The target is a fibronectin-binding protein from an unclassified Roseovarius.

Target sequence: MLTRRLFAAAALATLATAASAHDTQILNIAGAYTAQGRYPDGRAYAGVAEIKQQGSEVEIYWAIDGQSYQGRGNVQGRIVTVNWGAVTPIIYVVTGRELHGTWDGGTGLERLIPR

Starting binder sequence: QQNFEISLEQLERQMEFTFYDLIEYFEDNYDEDFDEDDEGFDDEEYFREVFKEIYENLFSLLSDPEDKERFKELFERNWERFERAFQ

Predicted starting complex, target first:
């Protein structure tokens, strides 16, 4: 009982610190992810992605259905805007530790789930 | 170098996708957070702040005033629905 209350207080202090870091710092999204998504025609896809990050700049490498892709992007607030060679960007929103993205003007969907 | 015209349609789909998953996440985890008797912490207020932050970030990607107005209207309708679903 005492241990749970101490953890709750520490967790609240950590959340306050993370909130302050959000106001003055850039979210760290670097790492390995499982990718799950849908093509514009509705077919599901799965694969992996790796995000490399330096400051606000990111590089993303996907491996999906035997194909490799690469993109460059920028983190601003909770939004990651990624150019991967298409006419429209991928836009991800960071929610918790996952990224929820749209591509192909909104007809494609993708989730990146931390591994 | 990245001067994409980000379409209202993509941002509308992004907001809908993100809000749906955020609601699901909150429903999966809210009881464990609420059972800790934390002084001054209001999880409903925190959840509202996250939704509004996401909205504001997406809104800032639009440049056309007419698109901004339509996006705001869509957020307000979805916000009312989400808020009532948690009441």
């Amino acid at each position: 009982m005492l241990t749970r209350r101490l953890f709750a207080a520490a967790a609240l202090a950590t959340l306050a610190t993370a909130a302050s870091a959000h106001d003055t710092q850039i979210l760290n999204i670097a790492g390995a992810y499982t990718a799950q998504g849908r093509y514009p025609d509705g077919r599901a896809y799965a694969g992996v992605a790796e995000i490399k990050q330096q400051g606000s700049e990111v590089e993303i490498y996907w491996a999906i259905d035997g194909q490799s892709y690469q993109g460059r992007g920028n983190v601003q607030g909770r939004i990651v805007t990624v150019n991967w060679g298409a006419v429209t960007p991928i836009i991800y929103v960071v929610t918790g530790r996952e990224l929820h993205g749209t591509w192909d003007g909104g007809t494609g969907l993708e989730r990146l789930i931390p591994r | 170098q990245q001067n994409f015209e980000i379409s209202l349609e993509q941002l509308e789909r992004q907001m809908e996708f993100t809000f749906y998953d955020l609601i699901e996440y909150f429903e999966d985890n809210y009881d464990e957070d609420f059972d800790e008797d934390d002084e001054g912490f209001d999880d409903e207020e925190y959840f509202r702040e996250v939704f509004k932050e996401i909205y504001e970030n997406l809104f800032s990607l639009l440049s056309d005033p007419e698109d901004k107005e339509r996006f705001k209207e869509l957020f307000e309708r979805n916000w009312e629905r989400f808020e009532r679903a948690f009441q």

All structures and binding outcomes here are computational predictions, and none has been measured.

The first variant of the binder, F41→L + L58→I, has lower predicted affinity than the starting design. Loop residue F41 only grazes target L12, and leucine makes no lasting contact. On helix 2, isoleucine keeps the contact L58 makes with target I79, but the binder shifts and its T18 leaves target V93. That lost packing may outweigh a new salt bridge from binder E24 to target R111.

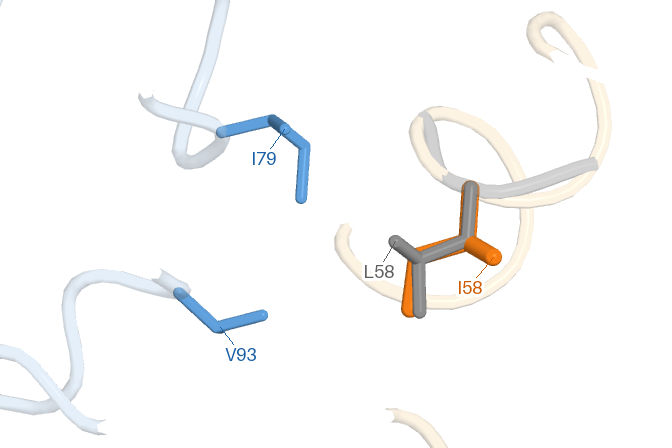
L58→I near target I79 and V93, with the old binder overlaid on the new pose, the old side chain gray, the new one orange and target residues blue. Each close-up shows one of several predicted models, with close polar atoms joined by dashes; the text goes by what most predictions agree on, which may be fewer bonds.

Q10→K + F41→L + L58→A is strongly disfavored by the calculation. Q10, on helix 1, hydrogen-bonds to the backbone of target P89 and T102 and to the T102 side chain, while resting against I91, G105 and G106. Lysine, which cannot accept hydrogen bonds as an amide does, merely brushes target T88 and G105. Alanine at 58 loses target I79, L41 again holds nothing, and the binder docks differently. The losses at 10 and 58 are both plausible causes.

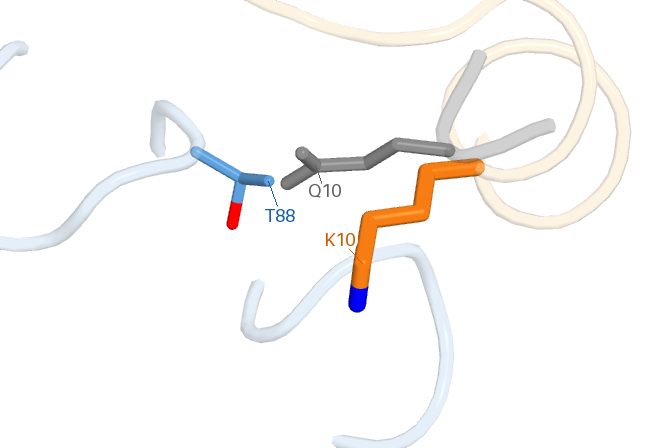
Q10→K near target T88, with the old binder overlaid on the new pose.

Predicted binding is weaker for F4→Q + S7→Q + N57→Y. The loop's F4 ring lies across target N83, V87, T88 and P89, and polar glutamine gives up that whole patch. Position 7 loses only a faint touch on target G105. On helix 2, tyrosine reaches target Q76 and keeps I79, but lacks the hydrogen bond from N57 to the target R78 backbone. As the binder moves, its R13 also loses a bond to the target G106 backbone.

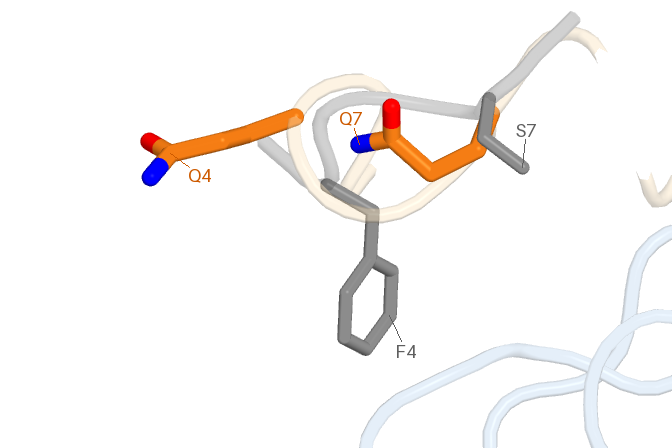
F4→Q and S7→Q, with the old binder overlaid on the new pose and no target residue close enough to draw.

E9→M + V50→P + N57→V is predicted to impair binding. Positions 9 and 50 stay at the margins, near target G105 and R78 respectively. Valine at 57, like tyrosine, contacts target Q76 and I79 without bonding to the R78 backbone, which suggests that the asparagine amide matters. Proline may also strain helix 2, however, so the cost cannot be assigned to one mutation.

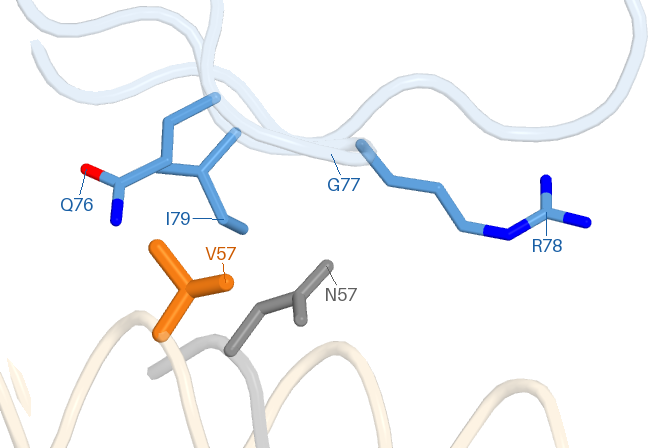
N57→V beside target Q76, G77, R78 and I79.

With I6→F + F17→H + L58→I, predicted affinity is essentially unchanged, although the binder takes a different pose. F17, on helix 1, covers target H100, G101, L109, E110 and R111, whereas histidine hydrogen-bonds to the G106 backbone. Loop position 6 leaves target I91 and just reaches V87, while I58 takes over I91. New contacts apparently offset the old, and the starting design remains the running best.

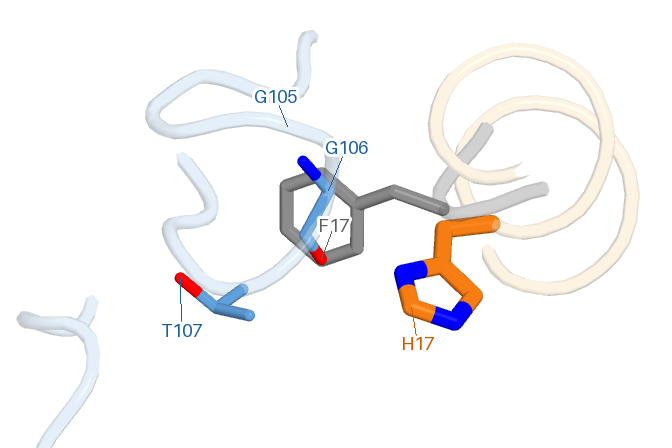
F17→H near target G105, G106 and T107, with the old binder overlaid on the new pose.

The calculation favors Q14→T + D42→Y + K52→E. Q14, on helix 1, touches target I91, V93, G101 and T102 and hydrogen-bonds to H100 and T102. The shorter threonine keeps only a hydrogen bond to T102. Neither position 42 in the loop nor 52 on helix 2 engages the target consistently, before or after. A compact side chain may let helix 1 settle more easily, but the contacts alone do not explain the gain. All three mutations are carried forward in the new running best.

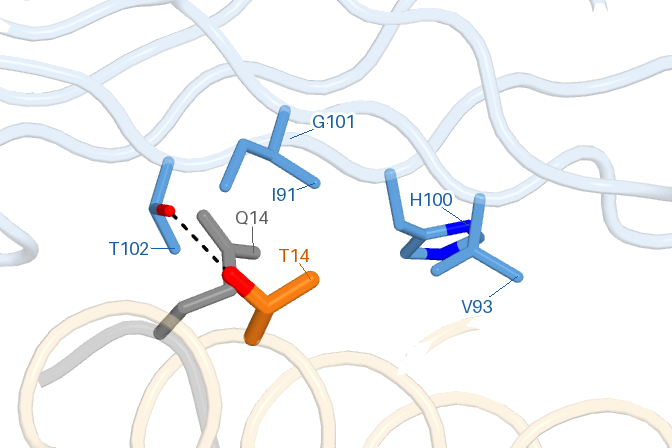
Q14→T among target I91, V93, H100, G101 and T102.

L11→F + Y30→D is predicted to destabilize the complex relative to that design. On helix 1, L11 rests against target I91, while the larger phenylalanine meets I79 instead. Aspartate gives up the packing and hydrogen bond between loop residue Y30 and target T3. Binder T14 and M15 gain contact with target V93, but F4, I6 and Q10 lose target T81, P89 and G106 respectively. The bulkier ring may be displacing this end of the binder.

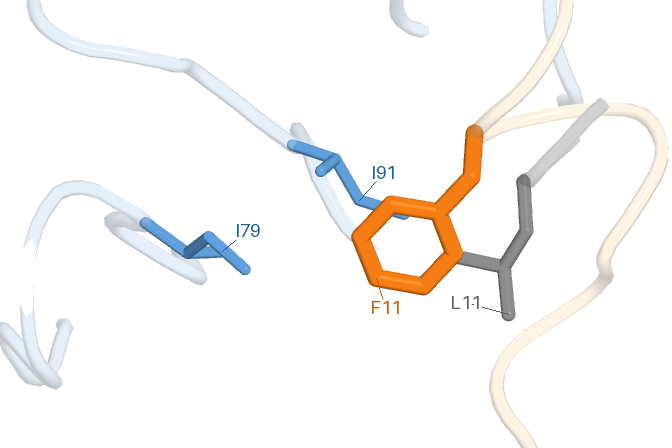
L11→F beside target I79 and I91.

Predicted affinity is much lower for E53→Y + I54→A, both on helix 2. Tyrosine lies against target A18 and R78 but cannot form the salt bridge that E53 makes with R78. Alanine only skims target I79 and V93, where isoleucine presses against V93, so it probably leaves this hydrophobic surface underfilled. Binder D21 also ends up near target E98, an unfavorable pairing of negative charges.

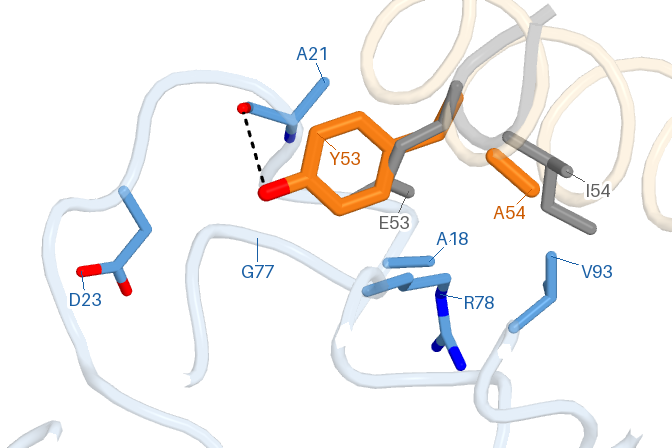
E53→Y and I54→A with target A18, A21, D23, G77, R78 and V93.

T14→F + F47→Y gives far weaker predicted binding. Phenylalanine touches target I91, Y92, V93 and T102, but threonine's hydrogen bond to T102 is gone. The binder is displaced, and its Q10 also loses its hydrogen bonds to target T102. Y47, on helix 2, adds only a glancing contact with target T95. The likely lesson is that extra hydrophobic contact at 14 does not pay for disrupting the polar network beside it.

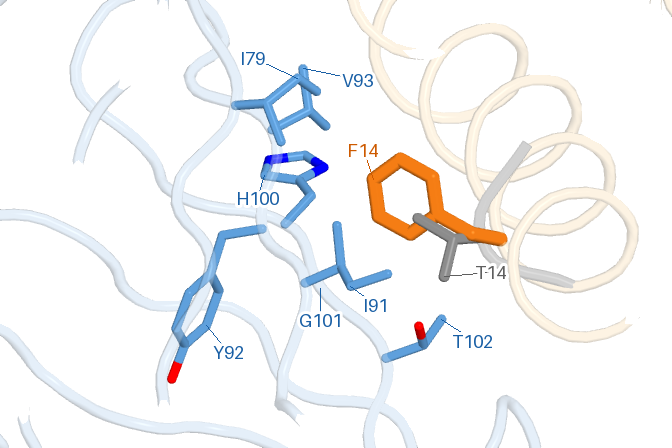
T14→F among target I79, I91, Y92, V93, H100, G101 and T102.

The calculation sees little difference with F34→V + E53→I. Loop position 34 trades target F7 for L6. Isoleucine at 53 drops the salt bridge to target R78 and settles against A19, while binder N57 picks up packing with R78. The salt bridge therefore looks dispensable, which points to I54→A or the bulk of tyrosine as the trouble in E53→Y + I54→A.

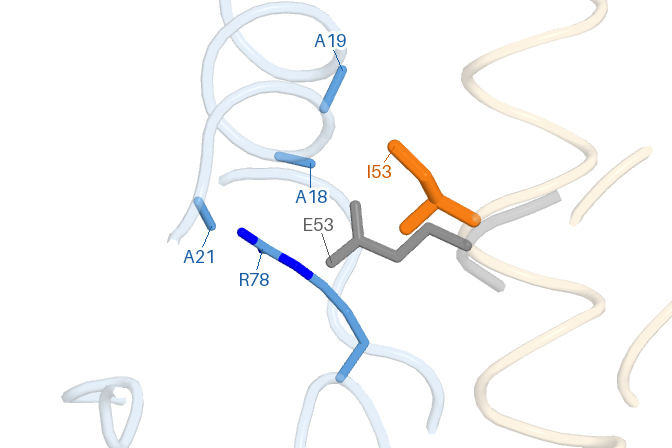
E53→I near target A18, A19, A21 and R78.

N29→Y + Y30→E + F34→L also leaves predicted binding about level. Position 29, at the end of helix 1, stays off the target, and positions 30 and 34 release target T3 and F7. After a shift, binder F4 gains target T88 and binder F17 gains R111. These loop contacts seem replaceable, so L11→F becomes the likelier cause of the loss in L11→F + Y30→D.

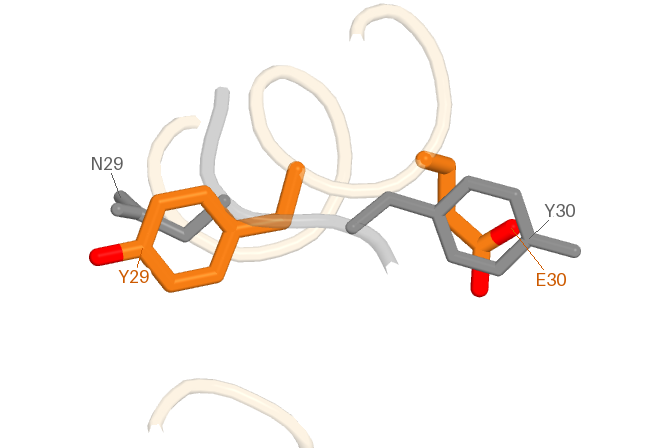
Y30→E and N29→Y, with the old binder overlaid on the new pose and no target residue close enough to draw.

E5→I + D21→G is predicted to stabilize the complex. Loop residue E5 skims target V87, T88 and P89; isoleucine makes no persistent contact, but neighboring F4 gains T88. On helix 1, glycine gives up the packing and hydrogen bond between D21 and target H100, remaining only just in touch. Removing acidic groups from the interface edge may lower the cost of shedding water, although the contacts give no clear explanation. Both mutations join the running best.

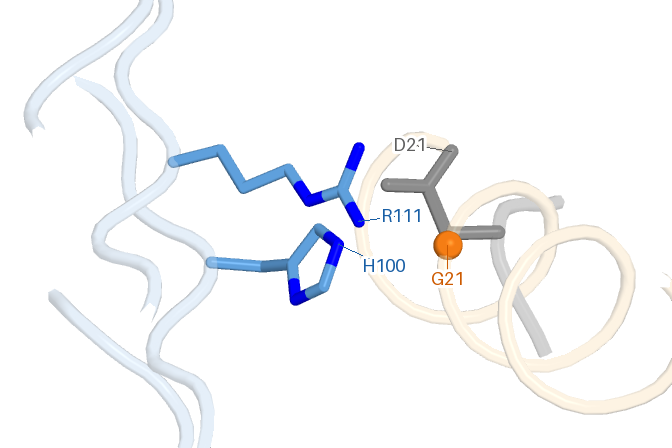
D21→G near target H100 and R111.

Against this design, Q10→H + T18→I + D37→E is disfavored by the calculation. Histidine preserves much of the role of Q10, including the hydrogen bonds to target T102, but loses the bond to the P89 backbone. On helix 1, isoleucine at 18 keeps target V93 and adds H100, while loop position 37 stays unengaged. The binder moves and gains contacts elsewhere, to no net benefit. Histidine and lysine both miss target P89, suggesting that glutamine's geometry suits this site.

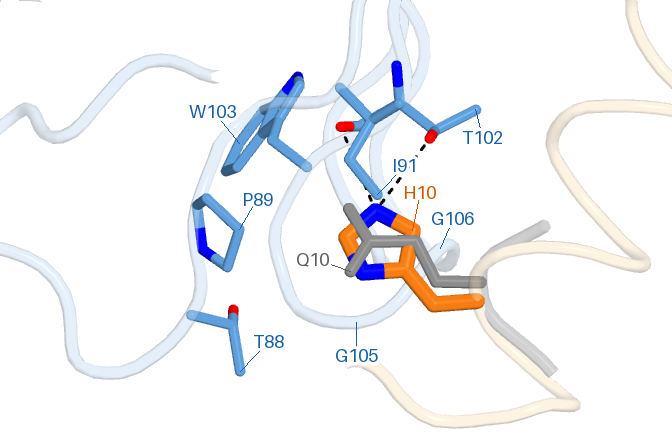
Q10→H among target T88, P89, I91, T102, W103, G105 and G106.

Predicted affinity holds steady with D37→E + I54→T + R77→E. Binder positions 37 and 77, the latter on helix 3, have no regular target partner. Threonine at 54 loses target R78 but keeps V93, and binder V50 takes up R78 as the binder shifts. Threonine is branched like isoleucine and may supply enough bulk against V93 where alanine does not.

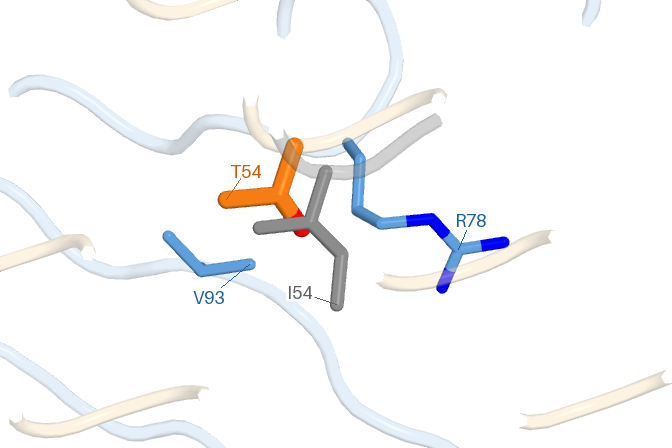
I54→T beside target R78 and V93.

E32→K + F34→L + F41→V, all in the binder's long loop, is predicted to be roughly neutral. Positions 32 and 34 are unengaged before and after. Valine loses the contact F41 makes with target R5, while binder V50 again finds target R78. The ring at 41 appears nonessential, and the loop tolerates even a charge reversal.

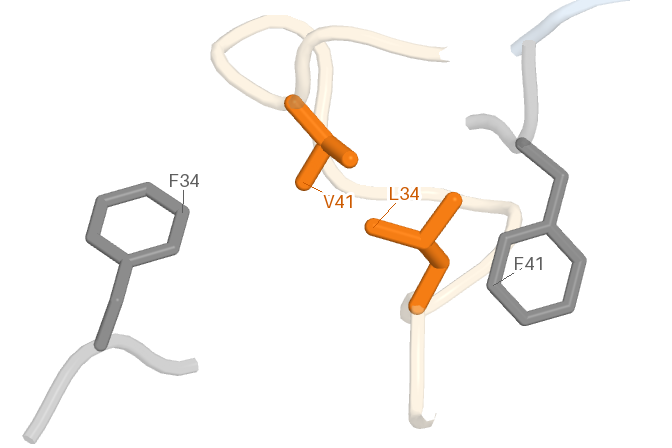
F41→V and F34→L, with the old binder overlaid on the new pose and no target residue close enough to draw.

D43→S + L58→W is predicted to impair binding severely. Loop position 43 does not hold the target in either form. Tryptophan contacts target I79 and V93 just as leucine does, but the binder is repositioned and its I6 loses target I91. The large indole probably wedges the surfaces apart. With alanine also appearing in a strongly disfavored variant and isoleucine giving mixed results, position 58 seems to need a closely matched size.

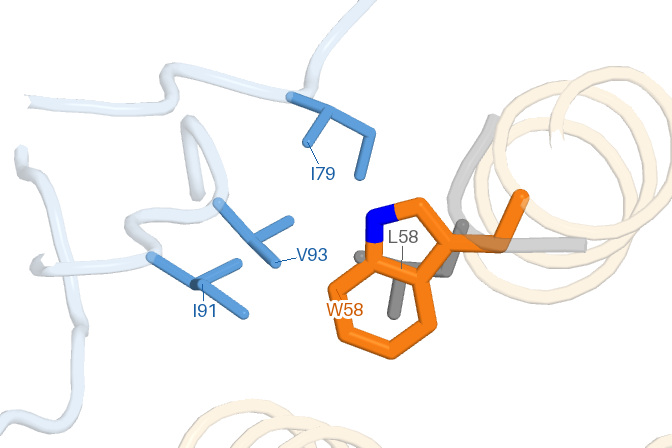
L58→W near target I79, I91 and V93, with the old binder overlaid on the new pose.

Y25→M + D37→E makes no appreciable difference to predicted binding. On helix 1, Y25 leans on target L15, whereas flexible methionine meets T95 and G96 in a shifted pose. Position 37 again has no partner. One peripheral contact seems to substitute for another.

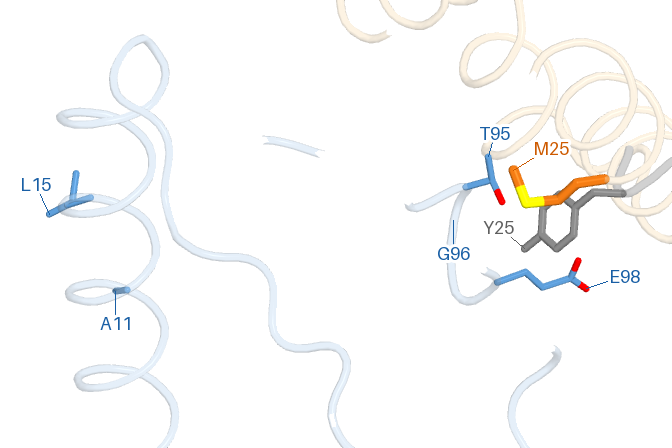
Y25→M with target A11, L15, T95, G96 and E98.

For E9→K + I23→L + Y25→M, all on helix 1, predicted affinity is comparable to that of the running best. Methionine repeats its move from target L15 to T95 and G96, and binder V50 gains target R78. Position 23 stays off the interface. Lysine at 9 grazes target G105 just as glutamate does, so charge appears to matter little there.

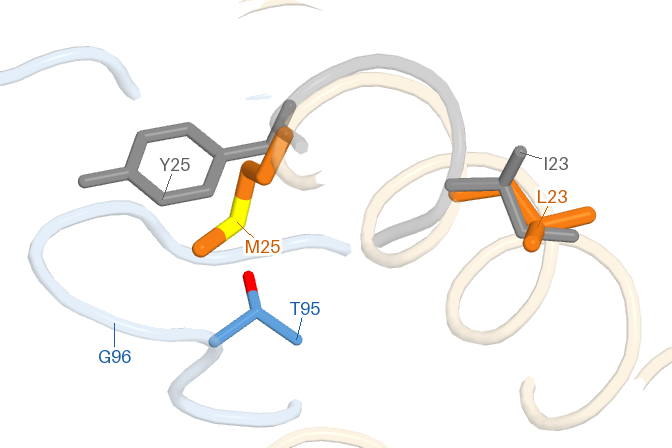
Y25→M and I23→L with target T95 and G96, the old binder overlaid on the new pose.

E24→D + E53→V is neither favored nor disfavored by the calculation. The shorter aspartate on helix 1 loses the salt bridge from E24 to target R111. In the running best, E53 hydrogen-bonds to the target S20 backbone but sits near the like-charged D23. Valine removes both interactions and rests against target H22 and R78, while binder Y25 gains target A11. The gains and losses may simply cancel.

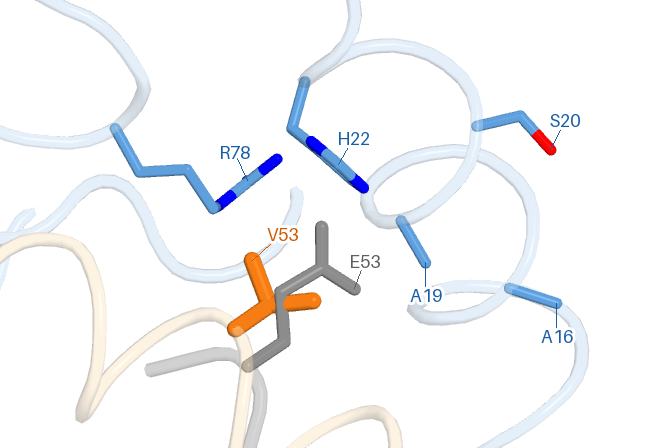
E53→V among target A16, A19, S20, H22 and R78.

The overall best design carries E5→I + Q14→T + D21→G + D42→Y + K52→E. Its predicted binding is far stronger than that of the starting design, and its interface is modelled with confidence.

Final binder sequence: QQNFIISLEQLERTMEFTFYGLIEYFEDNYDEDFDEDDEGFYDEEYFREVFEEIYENLFSLLSDPEDKERFKELFERNWERFERAFQ

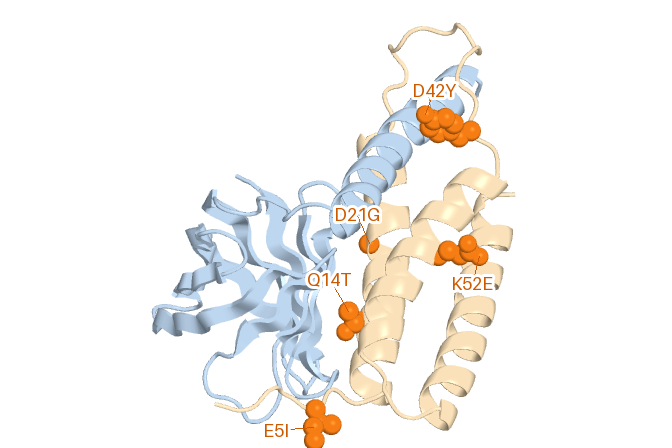
The whole final complex, with the target pale blue, the binder pale orange and side chains that differ from the start as orange spheres.

The predictions favor a binder that covers the target's hydrophobic strand residues I79, I91 and V93 with moderately sized side chains and places hydrogen bonds around them. Binder I6, T18, I54 and L58 provide the packing. Leucine is the best-supported choice at 11 and 58, while 54 accepts isoleucine or threonine. An aromatic F4 covers target N83 and V87 to P89, and F17 covers H100, G101, L109 and E110, though histidine at 17 is tolerated in another pose.

For the polar contacts, the calculation prefers glutamine at 10, bonded to target P89 and T102, a small threonine at 14, bonded to T102, and asparagine at 57, bonded to the target R78 backbone. The loss of the acidic side chains at binder positions 5 and 21 is favored as a pair. The long loop, position 25 and the salt bridges at the rim allow more freedom.

The changes to avoid are large aromatics at 11, 14 or 58, alanine at 54 or 58, a polar replacement for F4, and replacements for Q10 or N57 that lose their hydrogen bonds to the target backbone. Because the mutations come in combinations, each single-position preference remains an inference.